Student: The target is an ArnR1-like winged helix-turn-helix domain-containing protein from Euryarchaeota, possibly just one domain of it, and the binder is an antibody Fv.

Target sequence: MLNEIEIAVLISICHKTKMSKKVHIPKQYFLNRFKGRKRVYAEKALLSLIKKGYVIKHPTRGEMTYQLTDFGRKECMKFAGS

Starting design: VH: QVQLQESGPGLVKPSETLSLTCTVSGGSITIQNLYWGWIRQPPGKGLEWIGSIDYSGSTYYNPSLKSRVTISVDTSKNQFSLKMNSMTAADTAVYYCARLYEIPGLRNPRKRTHIIAYWGQGTLVTVSS VL: QSALTQPPSVSGAPGQRVAISCTGSSANPGAGYSVHWYQQLPRTAPKLLIYGSFFPPSGVPDRFSGSQSGTSASLVITGLQPEDEADYFCQSYDDSSNATVFGTGTKVTVL

How does the antibody sit?

Tutor: Every structure and outcome here is computed, with none measured in an experiment. Numbering runs sequentially along each chain, without an antibody scheme.

Heavy CDR-H3 spans the target's two ends, reaching Met1 to Ile5 and Glu75 to Ala80. Light Tyr51 and Phe55 cover the target's first helix, and light Ser34 hydrogen-bonds to target Glu4.

Student: What happens with heavy Tyr118 to Glu?

Tutor: This CDR-H3 tyrosine rests on target Ala80 and hydrogen-bonds to its backbone. Computed binding goes down sharply, and the design has no reliable pose. Glutamate probably fails to replace both the ring's surface and its hydrogen-bond donor.

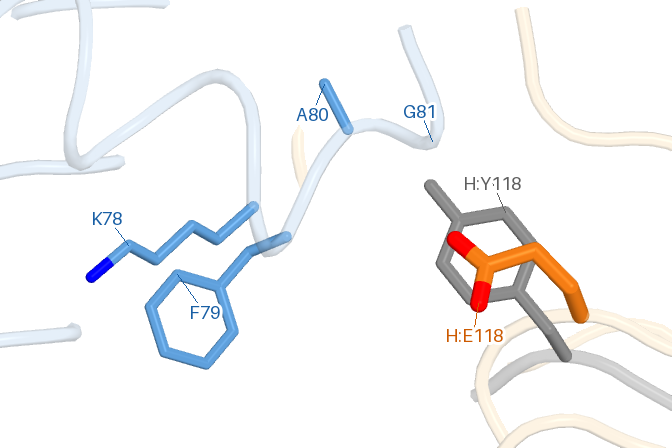
Heavy Tyr118 to Glu near target Lys78 to Gly81, with the old side chain gray, the new one orange and target residues blue. Each close-up shows one of several predicted models, with close polar atoms joined by dashes; only those that persist from model to model count as bonds in the text.

Student: And light Gly52 to Leu?

Tutor: The glycine, in CDR-L2, only grazes target Glu4. Predicted binding is weaker, and the placement becomes uncertain. There may be too little room for a side chain here.

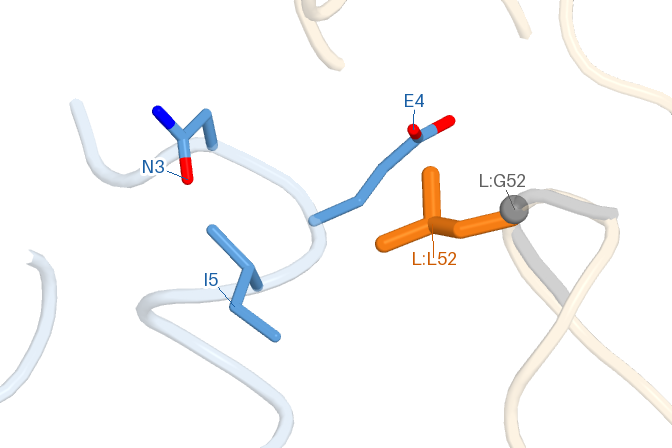
Light Gly52 to Leu, overlaid on the baseline pose beside target Asn3, Glu4 and Ile5.

Student: What about heavy Arg99 to Gln?

Tutor: The arginine hydrogen-bonds to the backbone of target Lys78. With glutamine, computed binding goes down and no pose is dependable. The shorter, neutral side chain may not reach that backbone at the end of the helix.

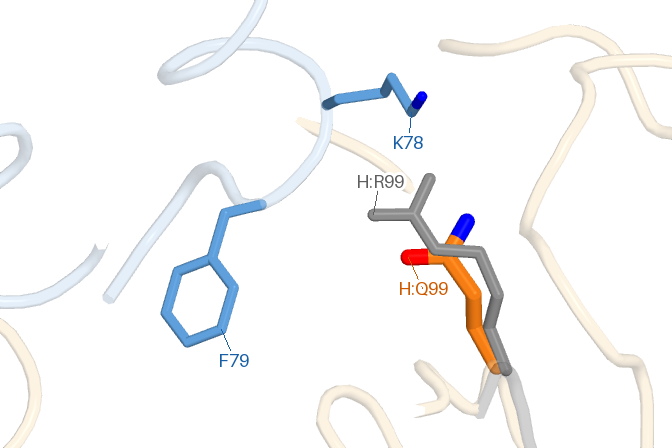
Heavy Arg99 to Gln, superimposed on the baseline pose near target Lys78 and Phe79.

Student: Suppose heavy Ala117 to Asn comes with light Tyr51 to Phe.

Tutor: The alanine has no consistent contact, while the framework tyrosine lies against target Ile7, Ala8 and Phe79. Predicted binding is stronger, and this design becomes the baseline. Heavy Asn117 hydrogen-bonds to the backbone of target Phe79, and light Phe51 adds target Ile11 to its contacts. An amide suits exposed backbone and a plain ring suits a hydrophobic patch, but this design cannot separate their contributions.

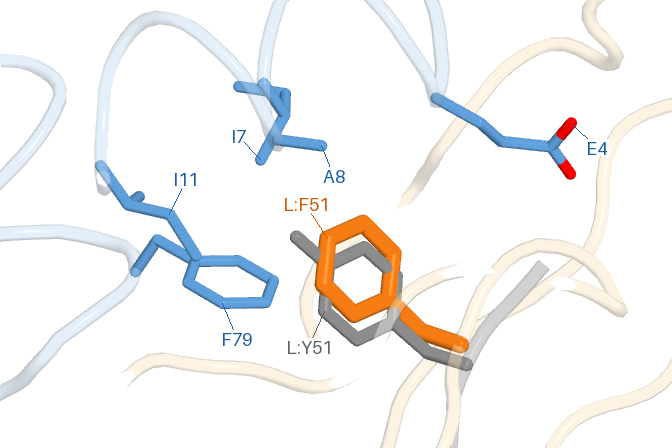
Light Tyr51 to Phe among target Glu4, Ile7, Ala8, Ile11 and Phe79.

Student: How does heavy Ile115 to Glu fare alongside light Phe55 to Ser?

Tutor: The isoleucine touches target Phe79, and the phenylalanine covers target Glu4, Ile5, Ala8 and Phe34. Predicted binding is far weaker, with no trustworthy pose. Both substitutions put polar groups where hydrophobic ones sat, so either or both could be responsible.

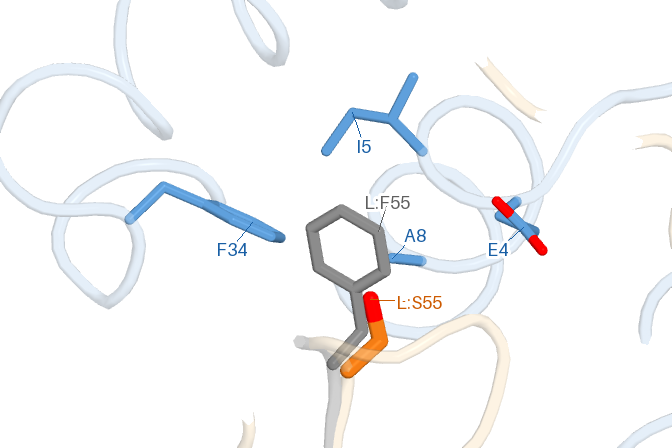
Light Phe55 to Ser, placed on the baseline pose with target Glu4, Ile5, Ala8 and Phe34.

Student: What does heavy Tyr101 to Ile do?

Tutor: In the baseline, the tyrosine lies against target Ile7, Lys78 and Phe79 and hydrogen-bonds to target Glu75. Computed binding goes down. Isoleucine keeps only the Phe79 contact, and light Phe51 loses its own contact with that target residue. The site seems to favor a long ring with a polar tip.

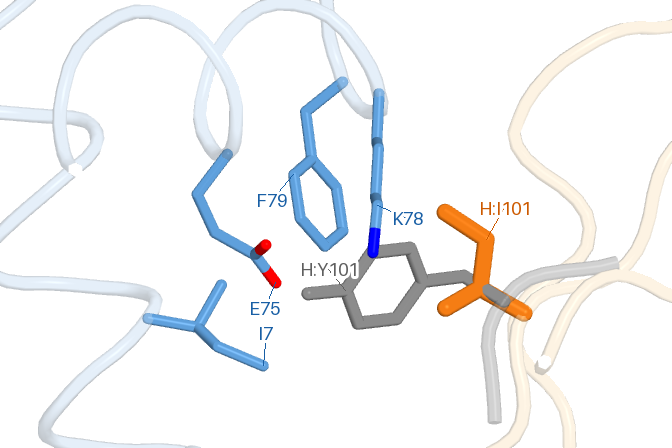
Heavy Tyr101 to Ile beside target Ile7, Glu75, Lys78 and Phe79.

Student: And light Gly52 to Asp?

Tutor: The baseline still has the glycine brushing target Glu4. Computed binding goes down a long way, leaving the pose unresolved. Since leucine also does poorly, crowding is a plausible shared cause, and aspartate may add repulsion from the glutamate.

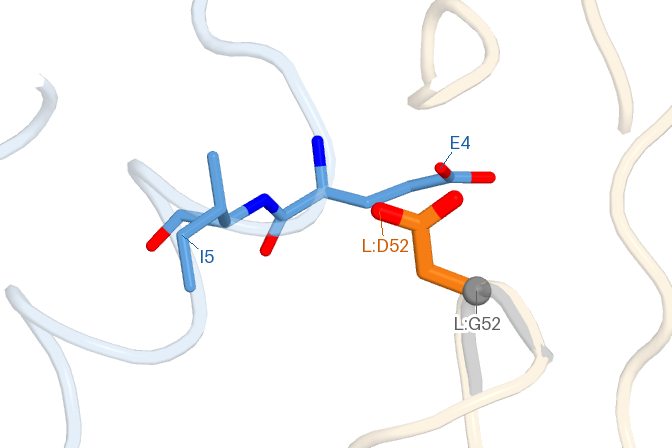
Light Gly52 to Asp, overlaid on the baseline pose near target Glu4 and Ile5.

Student: What comes of heavy Glu102 to Phe?

Tutor: This glutamate makes no steady contact with the target. Predicted binding is about the same, so the baseline stays. The ring only skims target Met1, apparently burying too little to matter.

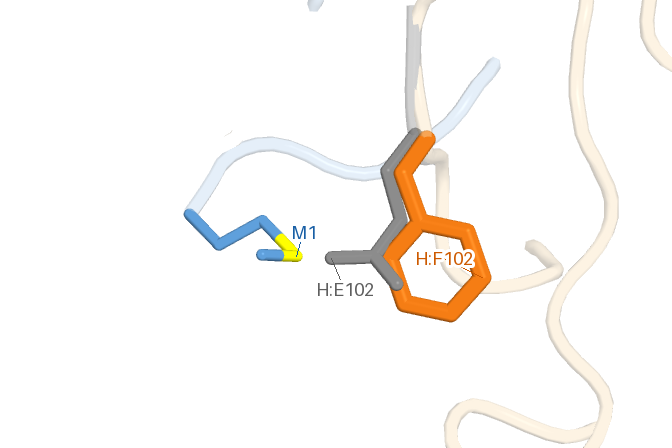
Heavy Glu102 to Phe near target Met1.

Student: How about light Ser34 to Thr?

Tutor: The serine, in CDR-L1, hydrogen-bonds to target Glu4. The substitution makes predicted binding weaker. Threonine keeps the bond and also presses against the glutamate, so the contacts don't explain the loss. Its extra methyl may be a tight fit.

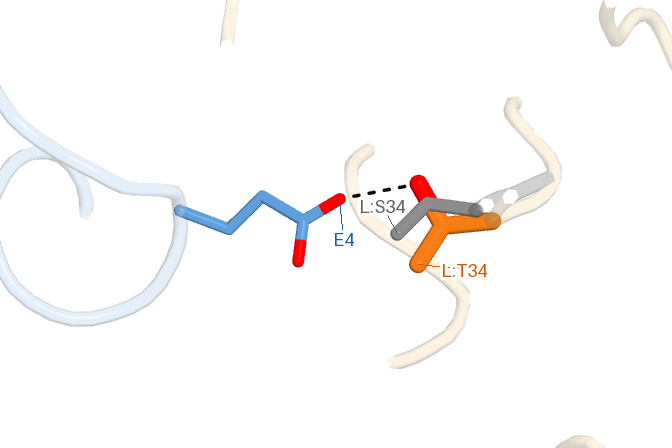
Light Ser34 to Thr beside target Glu4.

Student: What if heavy Asn33 to Asp is paired with heavy Gly105 to Asp?

Tutor: The asparagine lightly touches target Met1 and Lys78, and the glycine lightly touches target Asn3 and Glu4. Computed binding goes down steeply. Heavy Asp33 settles against target Met1, while heavy Asp105 brings a negative charge close to target Glu4. Repulsion is possible, but the pair doesn't show which substitution is at fault.

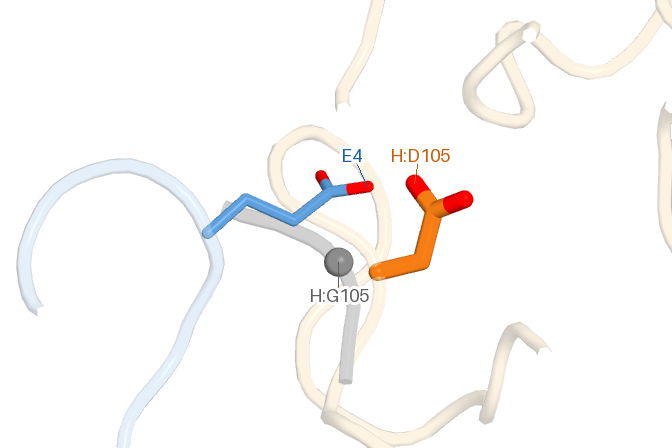
Heavy Gly105 to Asp near target Glu4.

Student: And heavy Tyr101 to Leu with heavy Pro104 to Arg?

Tutor: The tyrosine bridges target Ile7, Glu75, Lys78 and Phe79, and the proline rests on target Met1 and Leu2. Together they give weaker predicted binding. The leucine retains only target Phe79, and the arginine lies along target Met1 and Asn3. This resembles the loss with isoleucine at heavy 101, though the arginine's share is unknown.

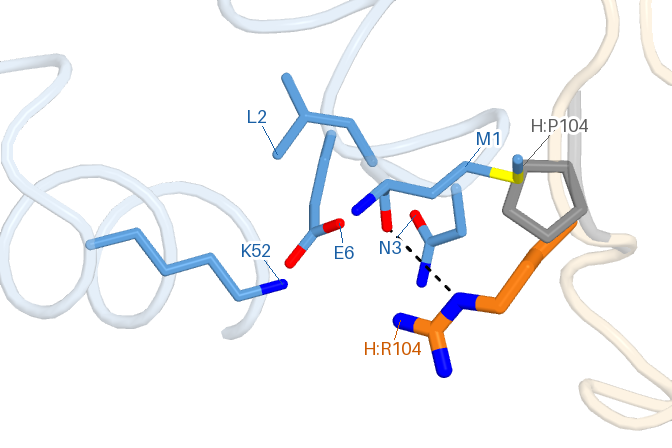
Heavy Pro104 to Arg with target Met1, Leu2, Asn3, Glu6 and Lys52.

Student: What about heavy Pro104 to Lys by itself?

Tutor: It replaces that same proline on target Met1 and Leu2. Computed binding goes up, making this the new baseline. The lysine lies along target Met1, Leu2 and Asn3 and forms a backbone-to-backbone hydrogen bond with Leu2, despite having target Lys52's like charge nearby. Proline lacks a backbone NH and restricts the loop, so replacing it may let the backbones pair. Other residues could allow that too, but the arginine design shows it is not automatic.

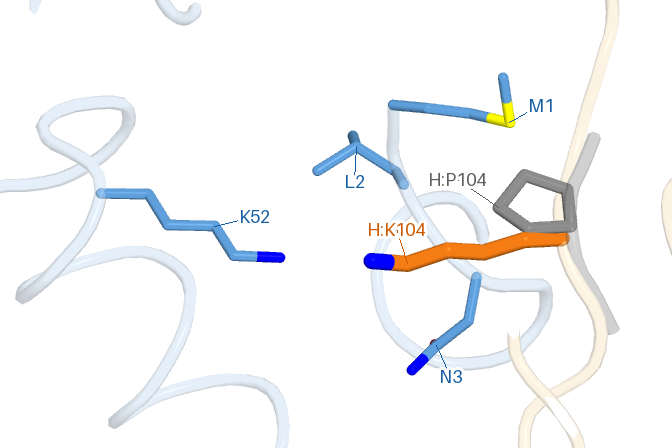
Heavy Pro104 to Lys with target Met1, Leu2, Asn3 and Lys52.

Student: What happens if light Phe51 goes back to Tyr?

Tutor: The phenylalanine contacts target Ile7, Ala8, Ile11 and Phe79. Predicted binding is essentially unchanged, and the baseline keeps phenylalanine. Tyrosine gives up only Ile11. Either ring seems to serve, which suggests that heavy Asn117 supplies most of the earlier paired gain, although the baseline has since changed.

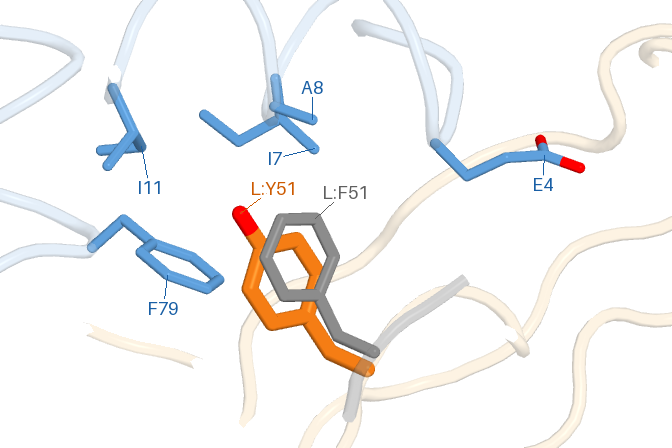
Light Phe51 to Tyr among target Glu4, Ile7, Ala8, Ile11 and Phe79.

Student: And heavy Gly105 to Asp on its own?

Tutor: The glycine still just brushes target Asn3 and Glu4. Computed binding holds about level, and the substitution is not kept. Aspartate again sits near target Glu4, so that like charge appears tolerable here. The earlier steep loss may come from heavy Asp33, from the combination, or from the different loop around proline.

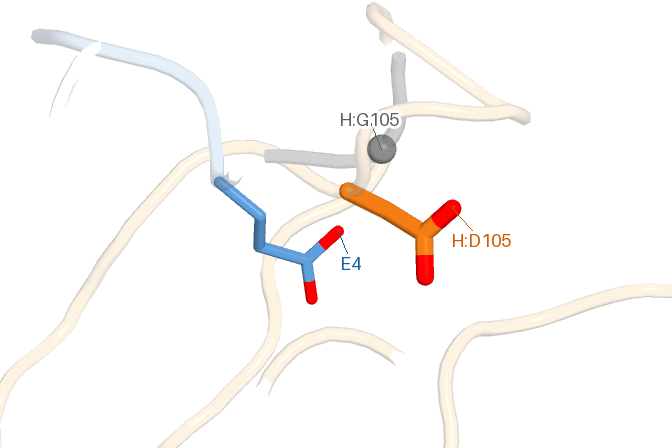
Heavy Gly105 to Asp, as a single substitution, near target Glu4.

Student: How does heavy Ile103 to Ala turn out?

Tutor: The isoleucine leans on target Glu4. With alanine, predicted binding is stronger, and the baseline takes this substitution. The alanine only grazes target Met1, Leu2, Glu4 and Ile7, but its neighbors shift. Heavy Lys104 gains a backbone hydrogen bond with target Glu4 and is no longer close to target Lys52, while heavy Thr113 now touches Glu4. Removing bulk probably lets the loop seat better.

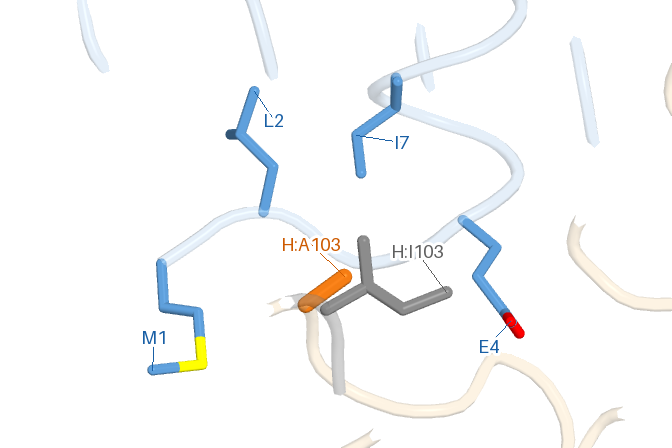
Heavy Ile103 to Ala with target Met1, Leu2, Glu4 and Ile7.

Student: What about heavy Lys104 to Leu plus light Ser34 to Arg?

Tutor: The lysine lies on target Met1 and Asn3 and pairs its backbone with target Leu2 and Glu4. The serine hydrogen-bonds to Glu4. Computed binding goes down. Leucine keeps the backbone bond to Leu2, and arginine touches Glu4, but both hydrogen bonds to that glutamate are gone. Either loss could matter, and an opposite charge nearby apparently doesn't compensate.

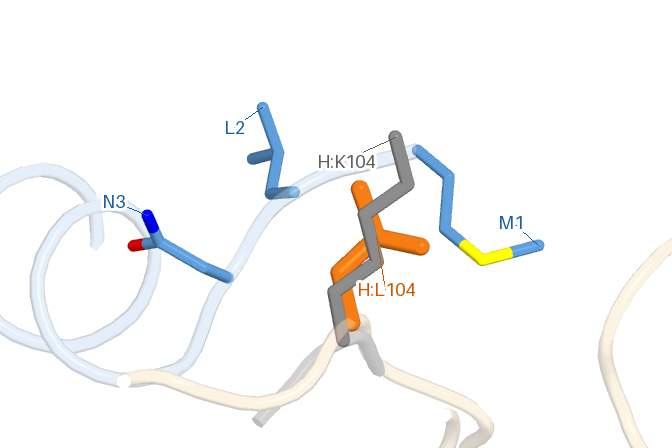
Heavy Lys104 to Leu beside target Met1, Leu2 and Asn3.

Student: And heavy Arg112 to Thr?

Tutor: This arginine touches target Met1 in the starting design but has no steady contact in the baseline. There is little change in predicted binding, so arginine stays. Threonine scarcely reaches Met1, suggesting a peripheral position.

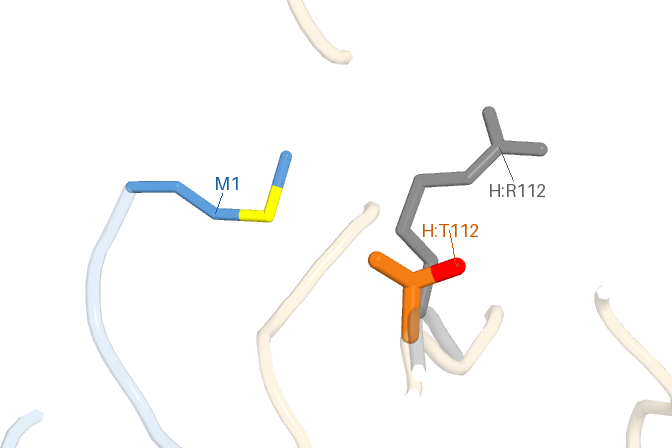
Heavy Arg112 to Thr near target Met1.

Student: Which design is best overall?

Tutor: The one carrying heavy Ile103 to Ala, Pro104 to Lys and Ala117 to Asn, with light Tyr51 to Phe. Its predicted binding is far stronger than the starting design's, and its interface is modelled with confidence.

Final design: VH: QVQLQESGPGLVKPSETLSLTCTVSGGSITIQNLYWGWIRQPPGKGLEWIGSIDYSGSTYYNPSLKSRVTISVDTSKNQFSLKMNSMTAADTAVYYCARLYEAKGLRNPRKRTHIINYWGQGTLVTVSS VL: QSALTQPPSVSGAPGQRVAISCTGSSANPGAGYSVHWYQQLPRTAPKLLIFGSFFPPSGVPDRFSGSQSGTSASLVITGLQPEDEADYFCQSYDDSSNATVFGTGTKVTVL

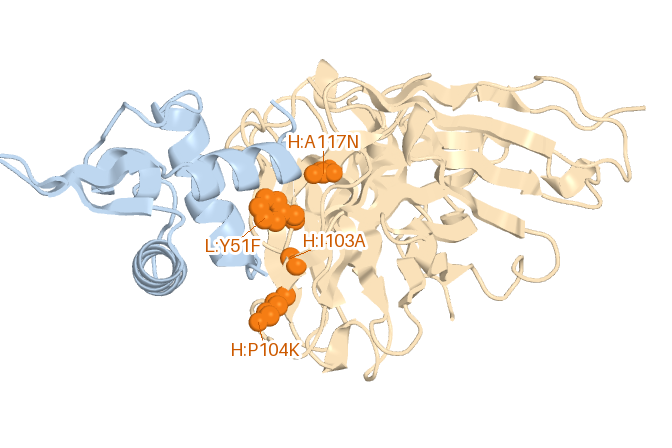
The whole final complex, with the target pale blue, the binder pale orange and side chains that differ from the start as orange spheres.

Student: So what does this target want from a binder?

Tutor: The predictions favor holding both ends of its chain. Around target Lys78 to Gly81, they favor side chains that hydrogen-bond to backbone: heavy Arg99, Asn117 and Tyr118. Heavy Tyr101 bridges the two ends, with its ring on target Ile7 and Phe79 and its hydroxyl at target Glu75.

At target Met1 to Glu4, they favor a loop that can pair backbones, with small alanine at heavy 103 and lysine rather than proline at heavy 104. Beside target Glu4, light Ser34 and Gly52 do best left small. The hydrophobic surface of target Ile5, Ala8, Ile11, Phe34 and Phe79 is covered by light Phe55, heavy Ile115 and light 51, where either Phe or Tyr serves.

The predictions disfavor enlarging light 34 or 52, putting aliphatic residues at heavy 101, glutamine at heavy 99 or glutamate at heavy 118, and making heavy 115 and light 55 polar together. The single substitutions at heavy 102, 105 and 112 make little computed difference.